Recognition of a YdhG-like domain by a nanobody

The site on this YdhG-like domain-containing protein from Gemmatimonadota posed a mixed chemical problem. Aromatic rings on its strands and loops lay beside hydroxyl groups and positively charged side chains, so a binder had to cover nonpolar surface without depriving polar groups of partners. All structures and outcomes described here were predicted by modelling, and none was tested by experiment.

Target sequence: MIPKVRSYFTSTPPKARAALKQIRAAIRSVAPRAEEAFSYQIPAFKLNGRMLVWYAAFKAHCSLYPMTGAIRRKLARDLKGFEMSKGTVRLPLAKPIPVGLVKKLVKARMAETDR

Starting nanobody (VHH) sequence: EVQLLESGGGEVQPGGSLRLSCAASGFTLSSYSMSWYRQAPGKQREWVSVIVAEGHRLQAESVKGRFTISRDNAKNTLYLQMSSLRAEDTAVYYCAKSKDPDGIGPLFEVDYWGQGTLVTVKP

In silico complex, binder last:
Amino acid sequence: MIPKVRSYFTSTPPKARAALKQIRAAIRSVAPRAEEAFSYQIPAFKLNGRMLVWYAAFKAHCSLYPMTGAIRRKLARDLKGFEMSKGTVRLPLAKPIPVGLVKKLVKARMAETDR
Amino acid sequence: EVQLLESGGGEVQPGGSLRLSCAASGFTLSSYSMSWYRQAPGKQREWVSVIVAEGHRLQAESVKGRFTISRDNAKNTLYLQMSSLRAEDTAVYYCAKSKDPDGIGPLFEVDYWGQGTLVTVKP
Repeated sequence: MIPKVRSYFTSTPPKARAALKQIRAAIRSVAPRAEEAFSYQIPAFKLNGRMLVWYAAFKAHCSLYPMTGAIRRKLARDLKGFEMSKGTVRLPLAKPIPVGLVKKLVKARMAETDR
Repeated sequence: EVQLLESGGGEVQPGGSLRLSCAASGFTLSSYSMSWYRQAPGKQREWVSVIVAEGHRLQAESVKGRFTISRDNAKNTLYLQMSSLRAEDTAVYYCAKSKDPDGIGPLFEVDYWGQGTLVTVKP
């Protein structure tokens, strides 16, 4: 964990910090060669020199970035019941983090950036 | 009709302070991510700071600890409190609305721009 990411996690309230740890672990499990980064003041991962994902904690949810139209279409069934915006999905802190969904999102993102 | 009207720019001495305002109309400011950007002469427009819809605030490393973004929801107005100003802060400052309530910096497309307000830091 690079120092800026560690500081970001440490400054986050415990419930959100636990959620961030789960999201980070899910990303690393799917993309073990991805390099940790810190961009736009939030944690991120790079793979093969390209930005793979960003993730952030808010008061009531975490978010992953980016969510493209292709990812939204491919995972439409899995995303049912989640709040969506044009470029992100909200993962509520009031519910368990859907680690399986996070892994699917990262895999789909890897396929987009591997071309 | 969406409008973003910046004000509060002007000339200031190094180390000085200014507060920029952006009066928003045609939408509820607190329902979206609102940002400040700046463009110095001969340079590309760069992200300065954001307040997302839920109130979380982020700022570029170059202005961290010196600039504070805020909003007044009753007045539908975005602010940028600038302190410890330096020559490199001289730029036209733009208010920007994202379509996304969680938008952070250049990761999201700006929906509407203000006309800009000039900040000049004198030697």

Residues were numbered sequentially along each chain, without an antibody scheme. At the start, the binder's CDR2 loop met target Phe58 and Lys59, while its CDR3 loop reached from target Tyr40 across the strands to the loop bearing Lys86. Each design was made from, and compared with, the best so far, called the parent sequence.

Design 1. The substitutions p.His56Met in CDR2 and p.Asp102Arg and p.Leu107Glu in CDR3 were predicted to be very harmful. In the parent sequence, Asp102 formed hydrogen bonds with target His61 and Ser63 and a salt bridge with Arg90, while binder His56 and Leu107 touched aromatic rings. The variant could not be placed reliably. Repulsion between two arginines was a plausible cause, although the other substitutions may have contributed.

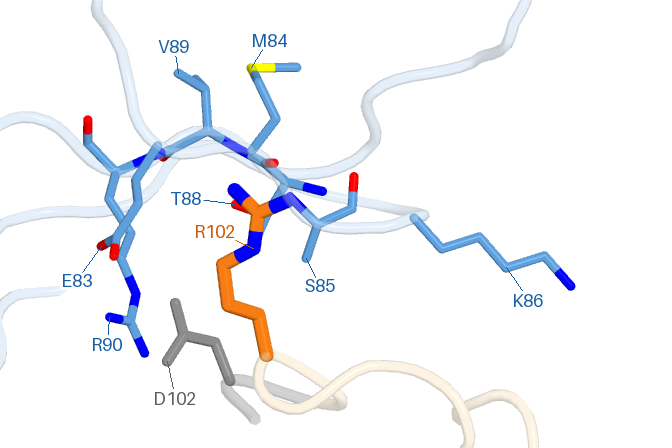
The p.Asp102Arg substitution overlaid on the parent pose near target Thr88 and Arg90, with the old side chain gray, the new one orange and target residues blue. These views use one predicted model apiece and draw its polar contacts as dashes; the description keeps to bonds found in a majority of the models.

Design 2. With p.Asp102Val and p.Pro106Tyr, both in CDR3, predicted binding was greatly reduced. No dependable model of the complex emerged. Valine could supply neither the charge nor the side-chain hydrogen bonds of aspartate, and tyrosine replaced a compact, rigid proline that had rested against target Tyr40. Either change could have unseated the loop.

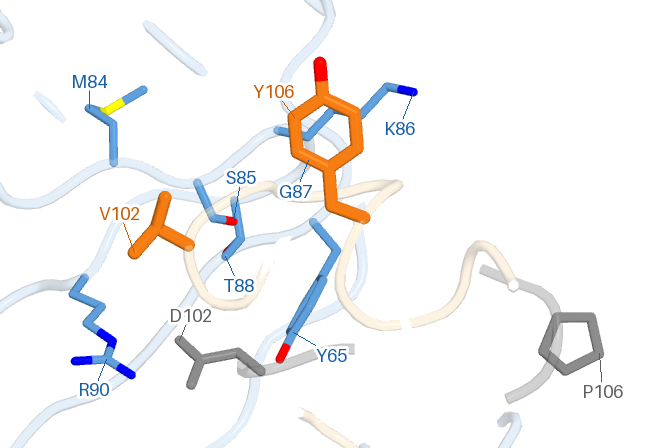
The p.Asp102Val and p.Pro106Tyr substitutions overlaid on the parent pose, with target Tyr65, Thr88 and Arg90.

Design 3. Together, p.His56Ile in CDR2 and p.Glu109Tyr in CDR3 were expected to enhance affinity. Isoleucine kept the contact with target Phe58, perhaps suiting that ring better than the more polar histidine. Position 109 traded a salt bridge with target Lys86 for contact with Gly87. Elsewhere, binder Leu58 reached target Gln41 and binder Lys99 settled against target Lys86, while binder Phe108 left target Tyr65. Neither substitution could be credited alone, and both entered the parent sequence.

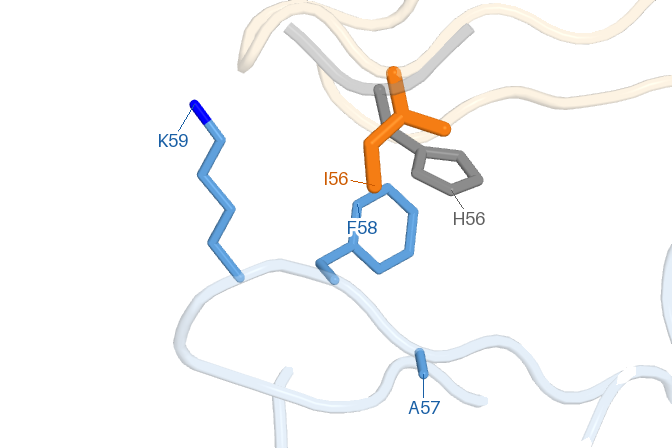
The p.His56Ile substitution beside target Ala57, Phe58 and Lys59.

Design 4. The combination of p.Ile56Phe, p.Asp100Glu and p.Leu107Met was predicted to be strongly deleterious. Binder Asp100 had formed hydrogen bonds with target Ser85 and the Gly87 backbone. Binder Leu107 had touched target Trp54 and Tyr65, and binder Ile56 had met target Phe58. Each replacement kept the broad chemical class but extended the side chain, which suggested a problem of fit, though the new contacts could not be established.

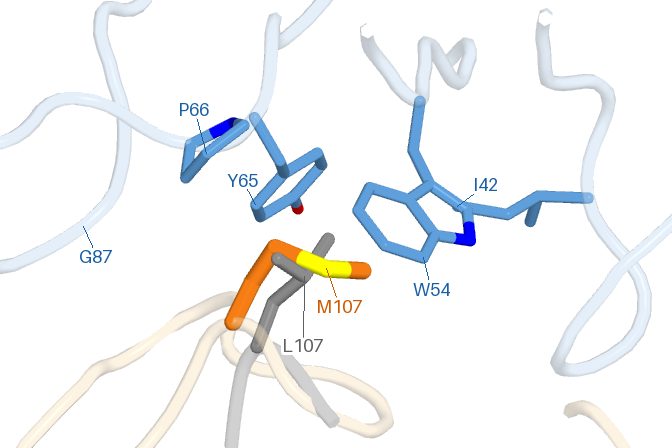
The p.Leu107Met substitution among target Trp54, Tyr65 and Pro66.

Design 5. Introducing p.Glu54Arg in CDR2 and p.Tyr109Ser in CDR3 was expected to reduce affinity sharply. Binder Glu54 had lain against target Phe58 and Lys59, forming a hydrogen bond with the lysine backbone. Arginine would have brought a like charge toward that lysine, and serine offered target Gly87 much less surface than tyrosine. Both explanations were tentative, because the complex was poorly defined.

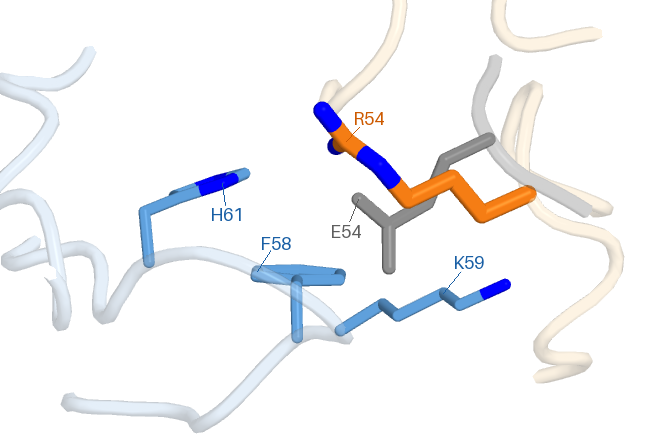
The p.Glu54Arg substitution with target Phe58, Lys59 and His61.

Design 6. The CDR3 substitutions p.Lys99Gln, p.Pro101Gln and p.Gly105Lys were predicted to be highly harmful. Binder Lys99 and Pro101 had contacted target Lys86 and Ser85, respectively, whereas binder Gly105 only grazed target Tyr40. The variant found no convincing placement. Proline restricts a backbone and glycine permits unusual turns, so replacing both may have altered the shape of the loop.

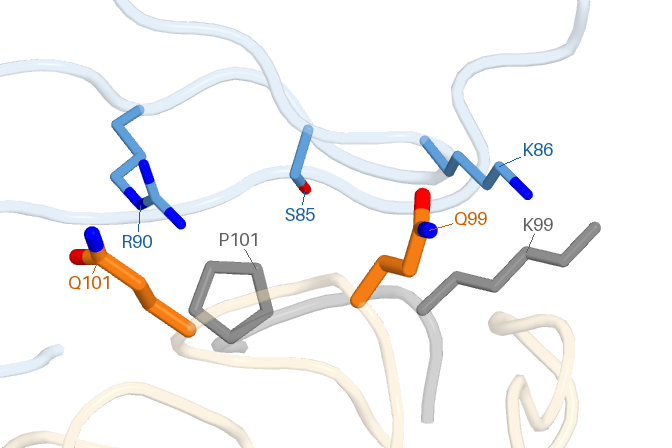
The p.Pro101Gln and p.Lys99Gln substitutions near target Ser85, Lys86 and Arg90.

Design 7. On its own, p.Glu54Arg greatly reduced predicted binding. The binding mode again became uncertain, so this substitution was sufficient for a loss like that of design 5. The likely reason was that arginine could not reproduce the glutamate's hydrogen bond to the backbone of target Lys59, and added positive charge beside it.

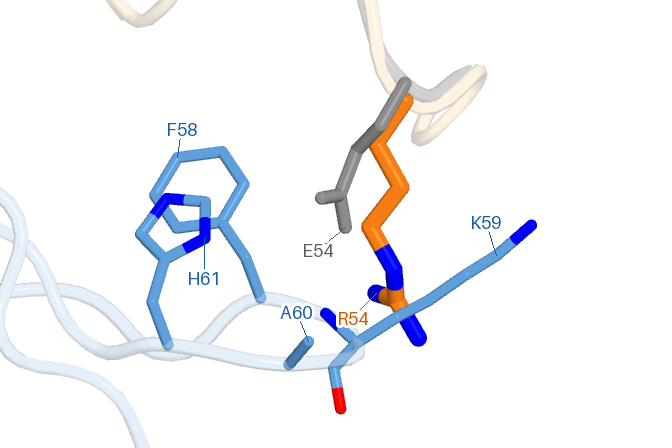
The p.Glu54Arg substitution superimposed on the parent pose beside target Phe58, Lys59 and His61.

Design 8. With p.Gln59Tyr in CDR2 and p.Leu107Phe and p.Tyr109Asp in CDR3, predicted binding was essentially unchanged. Binder Tyr59 made a backbone hydrogen bond to target Gln41, which the glutamine had scarcely reached. Phenylalanine kept target Trp54 and Tyr65 and added Pro66, while position 109 shifted from target Gly87 to Lys86. Binder Lys64 and Ile104 also gained contacts, but binder Lys99 left target Lys86 and binder Asp100 lost its bond to the target Gly87 backbone. Gains and losses apparently balanced, and the parent sequence was retained.

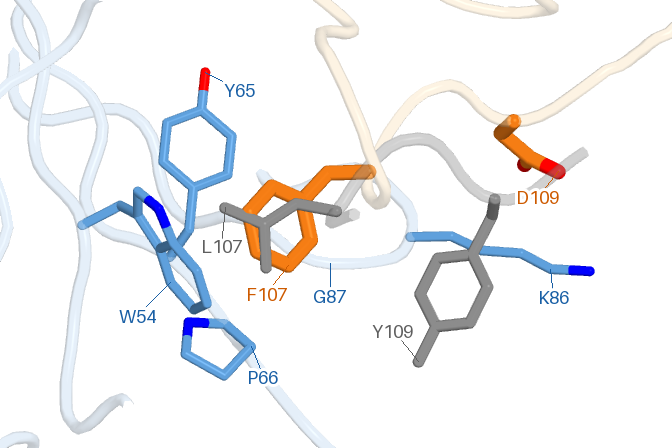
The p.Leu107Phe and p.Tyr109Asp substitutions with target Trp54, Tyr65, Pro66 and Lys86.

Design 9. Pairing p.Lys99Val with p.Asp102Pro was predicted to be severely deleterious. Besides its side-chain interactions, binder Asp102 had made a backbone hydrogen bond to target Tyr65. Proline lacks both a carboxylate and an amide hydrogen, and probably could not sustain that network. Valine also shortened the side chain that had reached target Lys86. No trustworthy structure was available to separate these effects.

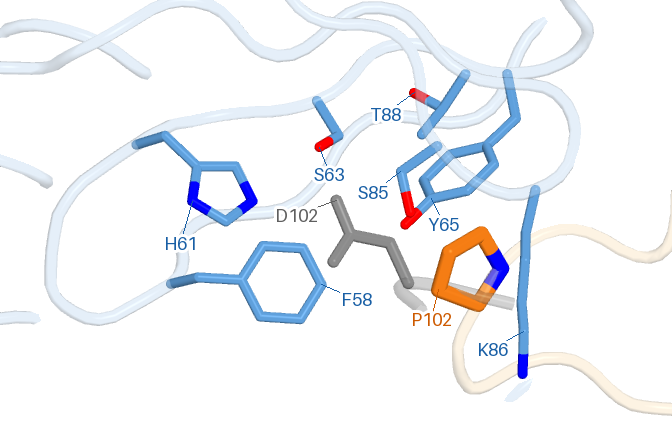
The p.Asp102Pro substitution near target His61, Ser63 and Tyr65.

Design 10. Predicted binding was much reduced by p.Pro101Glu, p.Pro106Asn and p.Leu107Val. In the parent CDR3, Pro101 had touched target Ser85, Pro106 had met target Tyr40 and Trp54, and Leu107 had covered target Trp54 and Tyr65. The variant's position was unresolved. Losing both prolines may have loosened the loop, while asparagine and valine offered the rings less nonpolar surface.

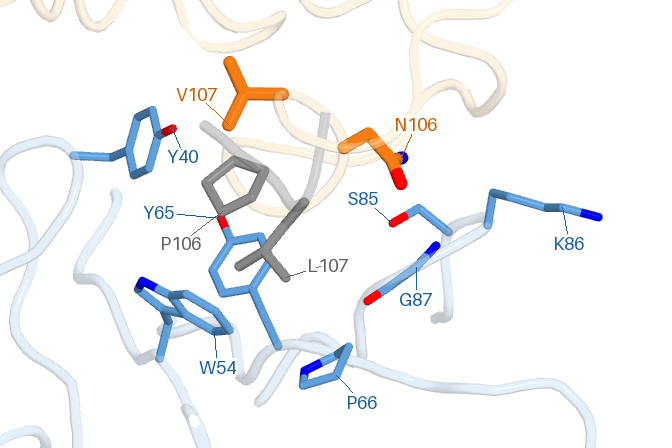
The p.Pro106Asn and p.Leu107Val substitutions overlaid on the parent pose, with target Tyr40, Trp54 and Tyr65.

Design 11. The CDR3 substitutions p.Lys99Arg, p.Asp100Gly and p.Leu107Asn were predicted to be beneficial. Arginine preserved the contact with target Lys86, and asparagine lay against target Tyr65 and Pro66 where leucine had met Trp54 and Tyr65. Glycine gave up the aspartate's hydrogen bonds and only brushed target Ser85. These contacts did not explain the gain, although glycine might have let the loop relax. This design became the parent sequence.

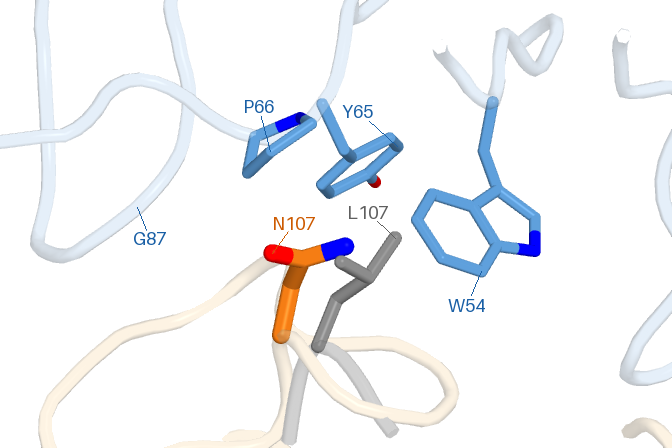
The p.Leu107Asn substitution beside target Trp54, Tyr65 and Pro66.

Design 12. Restoring two starting residues through p.Asn107Leu and p.Tyr109Glu was expected to reduce affinity. Leucine lost the contacts with target Tyr65 and Pro66 and merely skimmed Tyr40. Tyrosine had by then touched both target Lys86 and Gly87, whereas glutamate kept only Gly87 and did not recover its original salt bridge. Binder Glu61 also lost a salt bridge to target Lys4, and binder Pro101 left target Ser85, suggesting a wider shift of the interface.

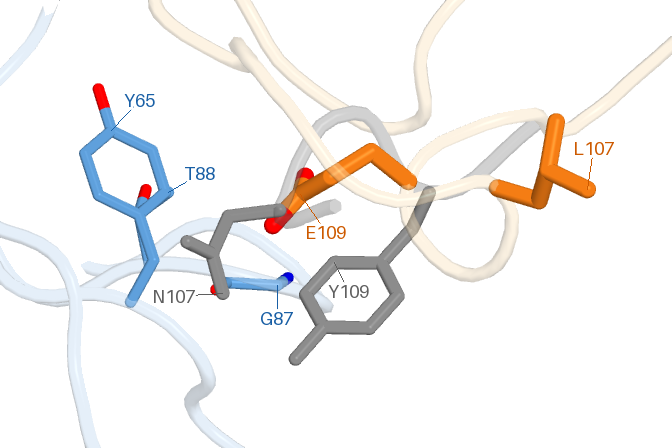
The p.Asn107Leu and p.Tyr109Glu substitutions near target Tyr65, Gly87 and Thr88, with the old binder overlaid on the new pose.

Design 13. Alone, p.Asn107Leu was predicted to be very harmful. Without the asparagine against target Tyr65 and Pro66, the binder could not be located with confidence. Leucine had been accommodated in earlier parent sequences, so the preference probably depended on the surrounding loop, perhaps on Gly100. The milder loss in design 12 also pointed to an effect of context.

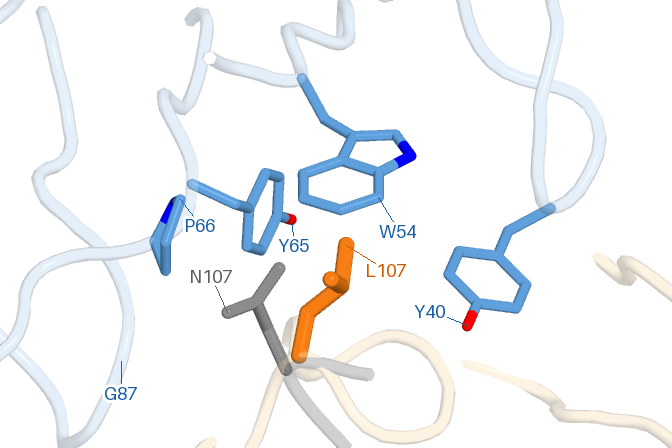
The p.Asn107Leu substitution with target Tyr40, Trp54, Tyr65 and Pro66.

Design 14. Combining p.Val52Tyr and p.Glu54Leu in CDR2 with p.Pro106Met in CDR3 was expected to reduce affinity greatly. The modelled interface was too uncertain to interpret. Tyrosine may have crowded target Phe58 where valine had fitted, and leucine could not form the side-chain hydrogen bond to the target Lys59 backbone. Methionine put a flexible chain in place of the ring beside target Tyr40 and Trp54.

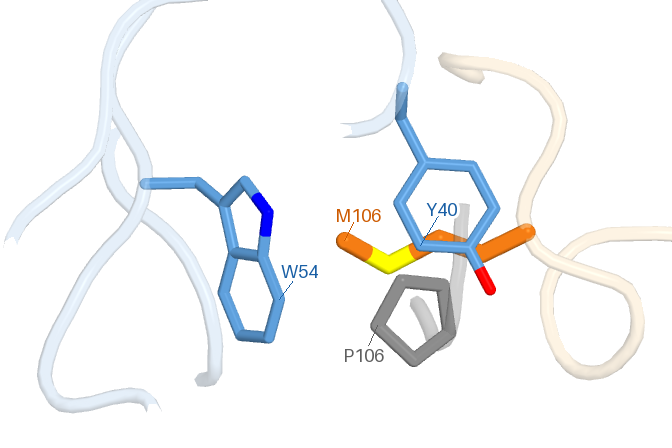
The p.Pro106Met substitution beside target Tyr40 and Trp54.

Design 15. With p.Val52Tyr, p.Asp102Phe and p.Gly105Pro, predicted binding was severely reduced. Phenylalanine removed the charged partner of target His61, Ser63 and Arg90. Tyrosine again added bulk near target Phe58, and proline constrained the backbone near target Tyr40. Any of these could have accounted for the absence of a well-defined complex.

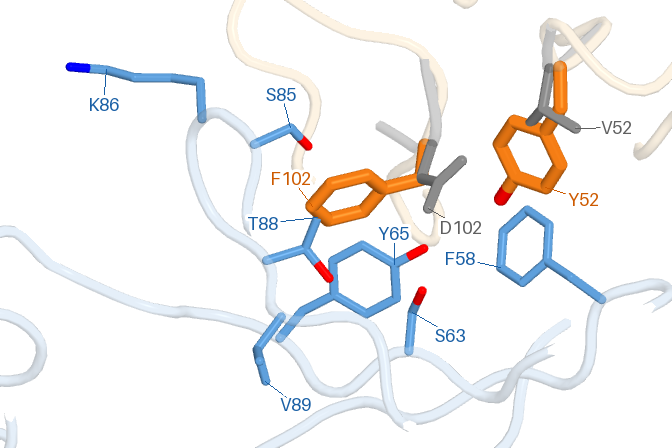
The p.Asp102Phe and p.Val52Tyr substitutions superimposed on the parent pose, with target Phe58, Ser63 and Tyr65.

Design 16. The single reversion p.Arg99Lys in CDR3 was predicted to be helpful. Both side chains lay against target Lys86, so the contacts did not reveal why, though the slimmer lysine may have fitted more easily. The result suggested that the gain in design 11 had come from Gly100, Asn107 or both. Lysine was carried forward in the parent sequence.

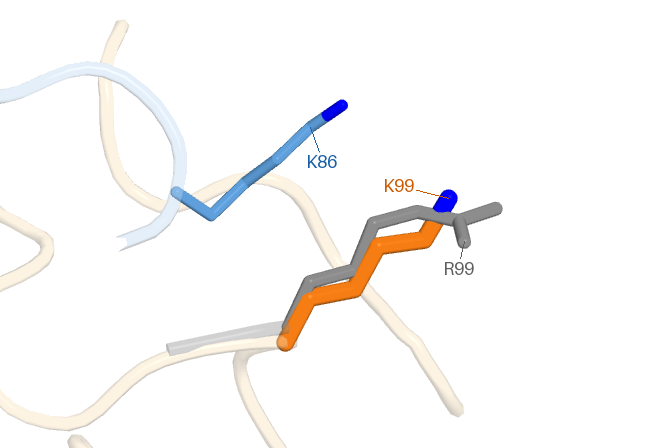
The p.Arg99Lys substitution next to target Lys86.

Design 17. The pair p.Val52Ile in CDR2 and p.Ile104Val in CDR3 was predicted to be strongly deleterious. Binder Val52 had contacted target Phe58, and binder Ile104 had contacted target Ile42. One side chain gained a methylene group and the other lost one, yet no reliable binding mode remained. At least one of these nonpolar positions therefore seemed sensitive to exact size.

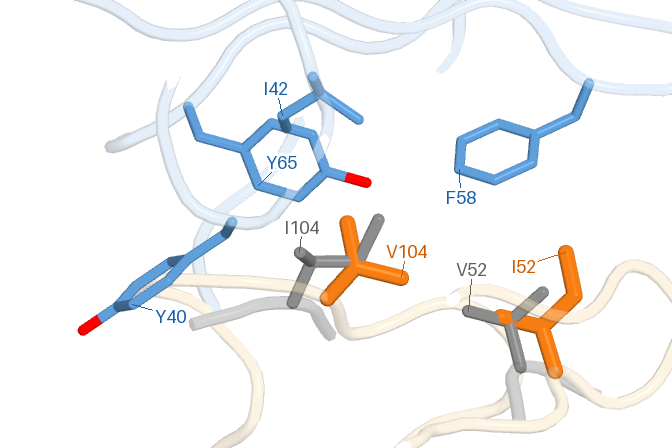
The p.Ile104Val and p.Val52Ile substitutions among target Tyr40, Ile42, Phe58 and Tyr65.

Design 18. Together, p.Glu54Tyr, p.Lys99Trp and p.Pro101Thr greatly reduced predicted binding. Large aromatic groups replaced the flexible, charged side chains that had met target Lys59 and Lys86, and threonine replaced the proline beside target Ser85. Crowding or loss of the glutamate's hydrogen bond was plausible, but the model was too indefinite to show either.

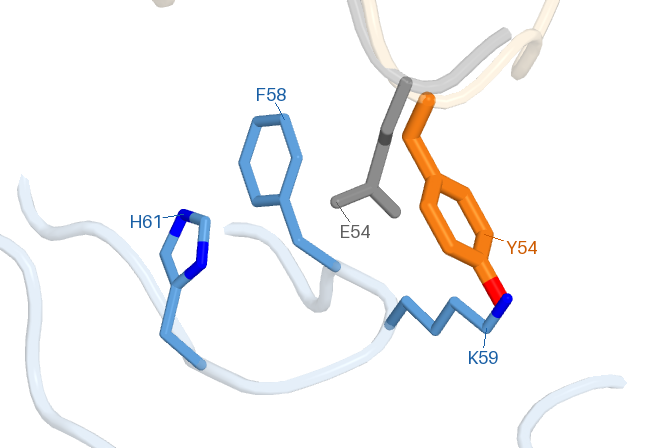
The p.Glu54Tyr substitution overlaid on the parent pose near target Phe58, Lys59 and His61.

Design 19. The adjacent CDR3 substitutions p.Ile104Phe, p.Gly105Tyr and p.Pro106Tyr were expected to reduce affinity steeply. The compact parent segment had fitted against target Ile42, Tyr40 and Trp54, whereas the variant had no credible placement. Aromatic rings often associate favorably, but here they probably demanded too much room or a different backbone shape.

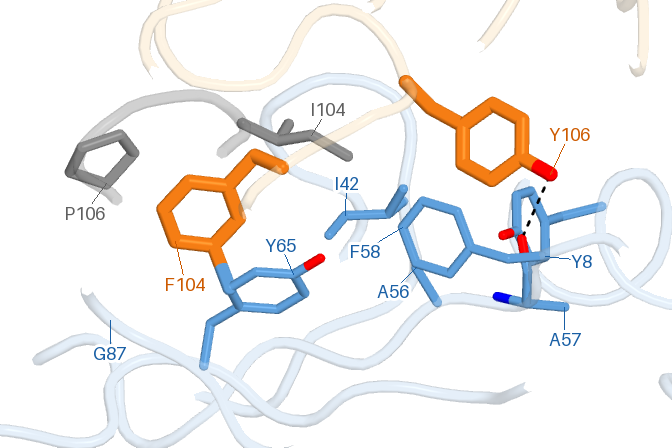
The p.Ile104Phe and p.Pro106Tyr substitutions with target Ile42, Phe58 and Tyr65.

The best sequence overall was design 16, which differed from the start by p.His56Ile, p.Asp100Gly, p.Leu107Asn and p.Glu109Tyr. Its predicted binding was greatly improved over the start, and its interface was modelled with confidence.

Final sequence: EVQLLESGGGEVQPGGSLRLSCAASGFTLSSYSMSWYRQAPGKQREWVSVIVAEGIRLQAESVKGRFTISRDNAKNTLYLQMSSLRAEDTAVYYCAKSKGPDGIGPNFYVDYWGQGTLVTVKP

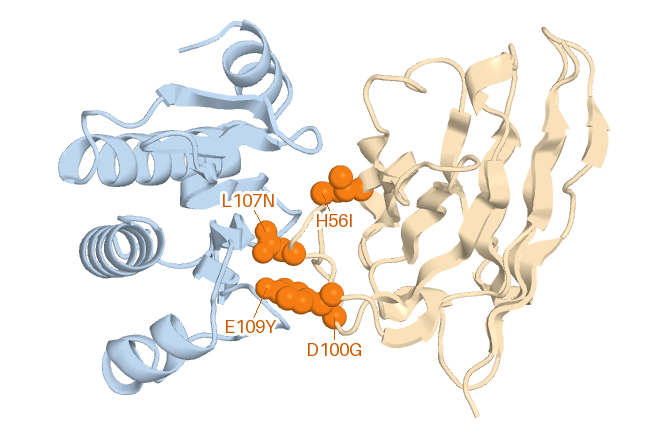
The whole final complex, with the target pale blue, the binder pale orange and side chains that differed from the start as orange spheres.

The predictions favored a binder with two acidic anchors. Asp102 in CDR3 engaged target His61, Ser63, Tyr65 and Arg90, and Glu54 in CDR2 bonded to the backbone of target Lys59. Every design that replaced either had much weaker predicted binding, although only position 54 was changed alone. Compact nonpolar side chains surrounded these anchors: Val52 and Ile56 against target Phe58, Ile104 against target Ile42, and Pro106 against target Tyr40 and Trp54. Binder Trp47, Leu58 and Glu61 extended the interface around target Gln41, with the glutamate also pairing with target Lys4.

Along the target loop from Ser85 to Gly87, the predictions favored binder Lys99 over arginine, together with Gly100, Pro101 and Tyr109. In that setting, the small polar Asn107 was preferred to leucine beside target Tyr65 and Pro66. The predictions argued against positive charge at the acidic anchors and, on evidence from combined substitutions only, against replacing the CDR3 prolines or Gly105 and against bulky rings at positions 52, 104 and 106.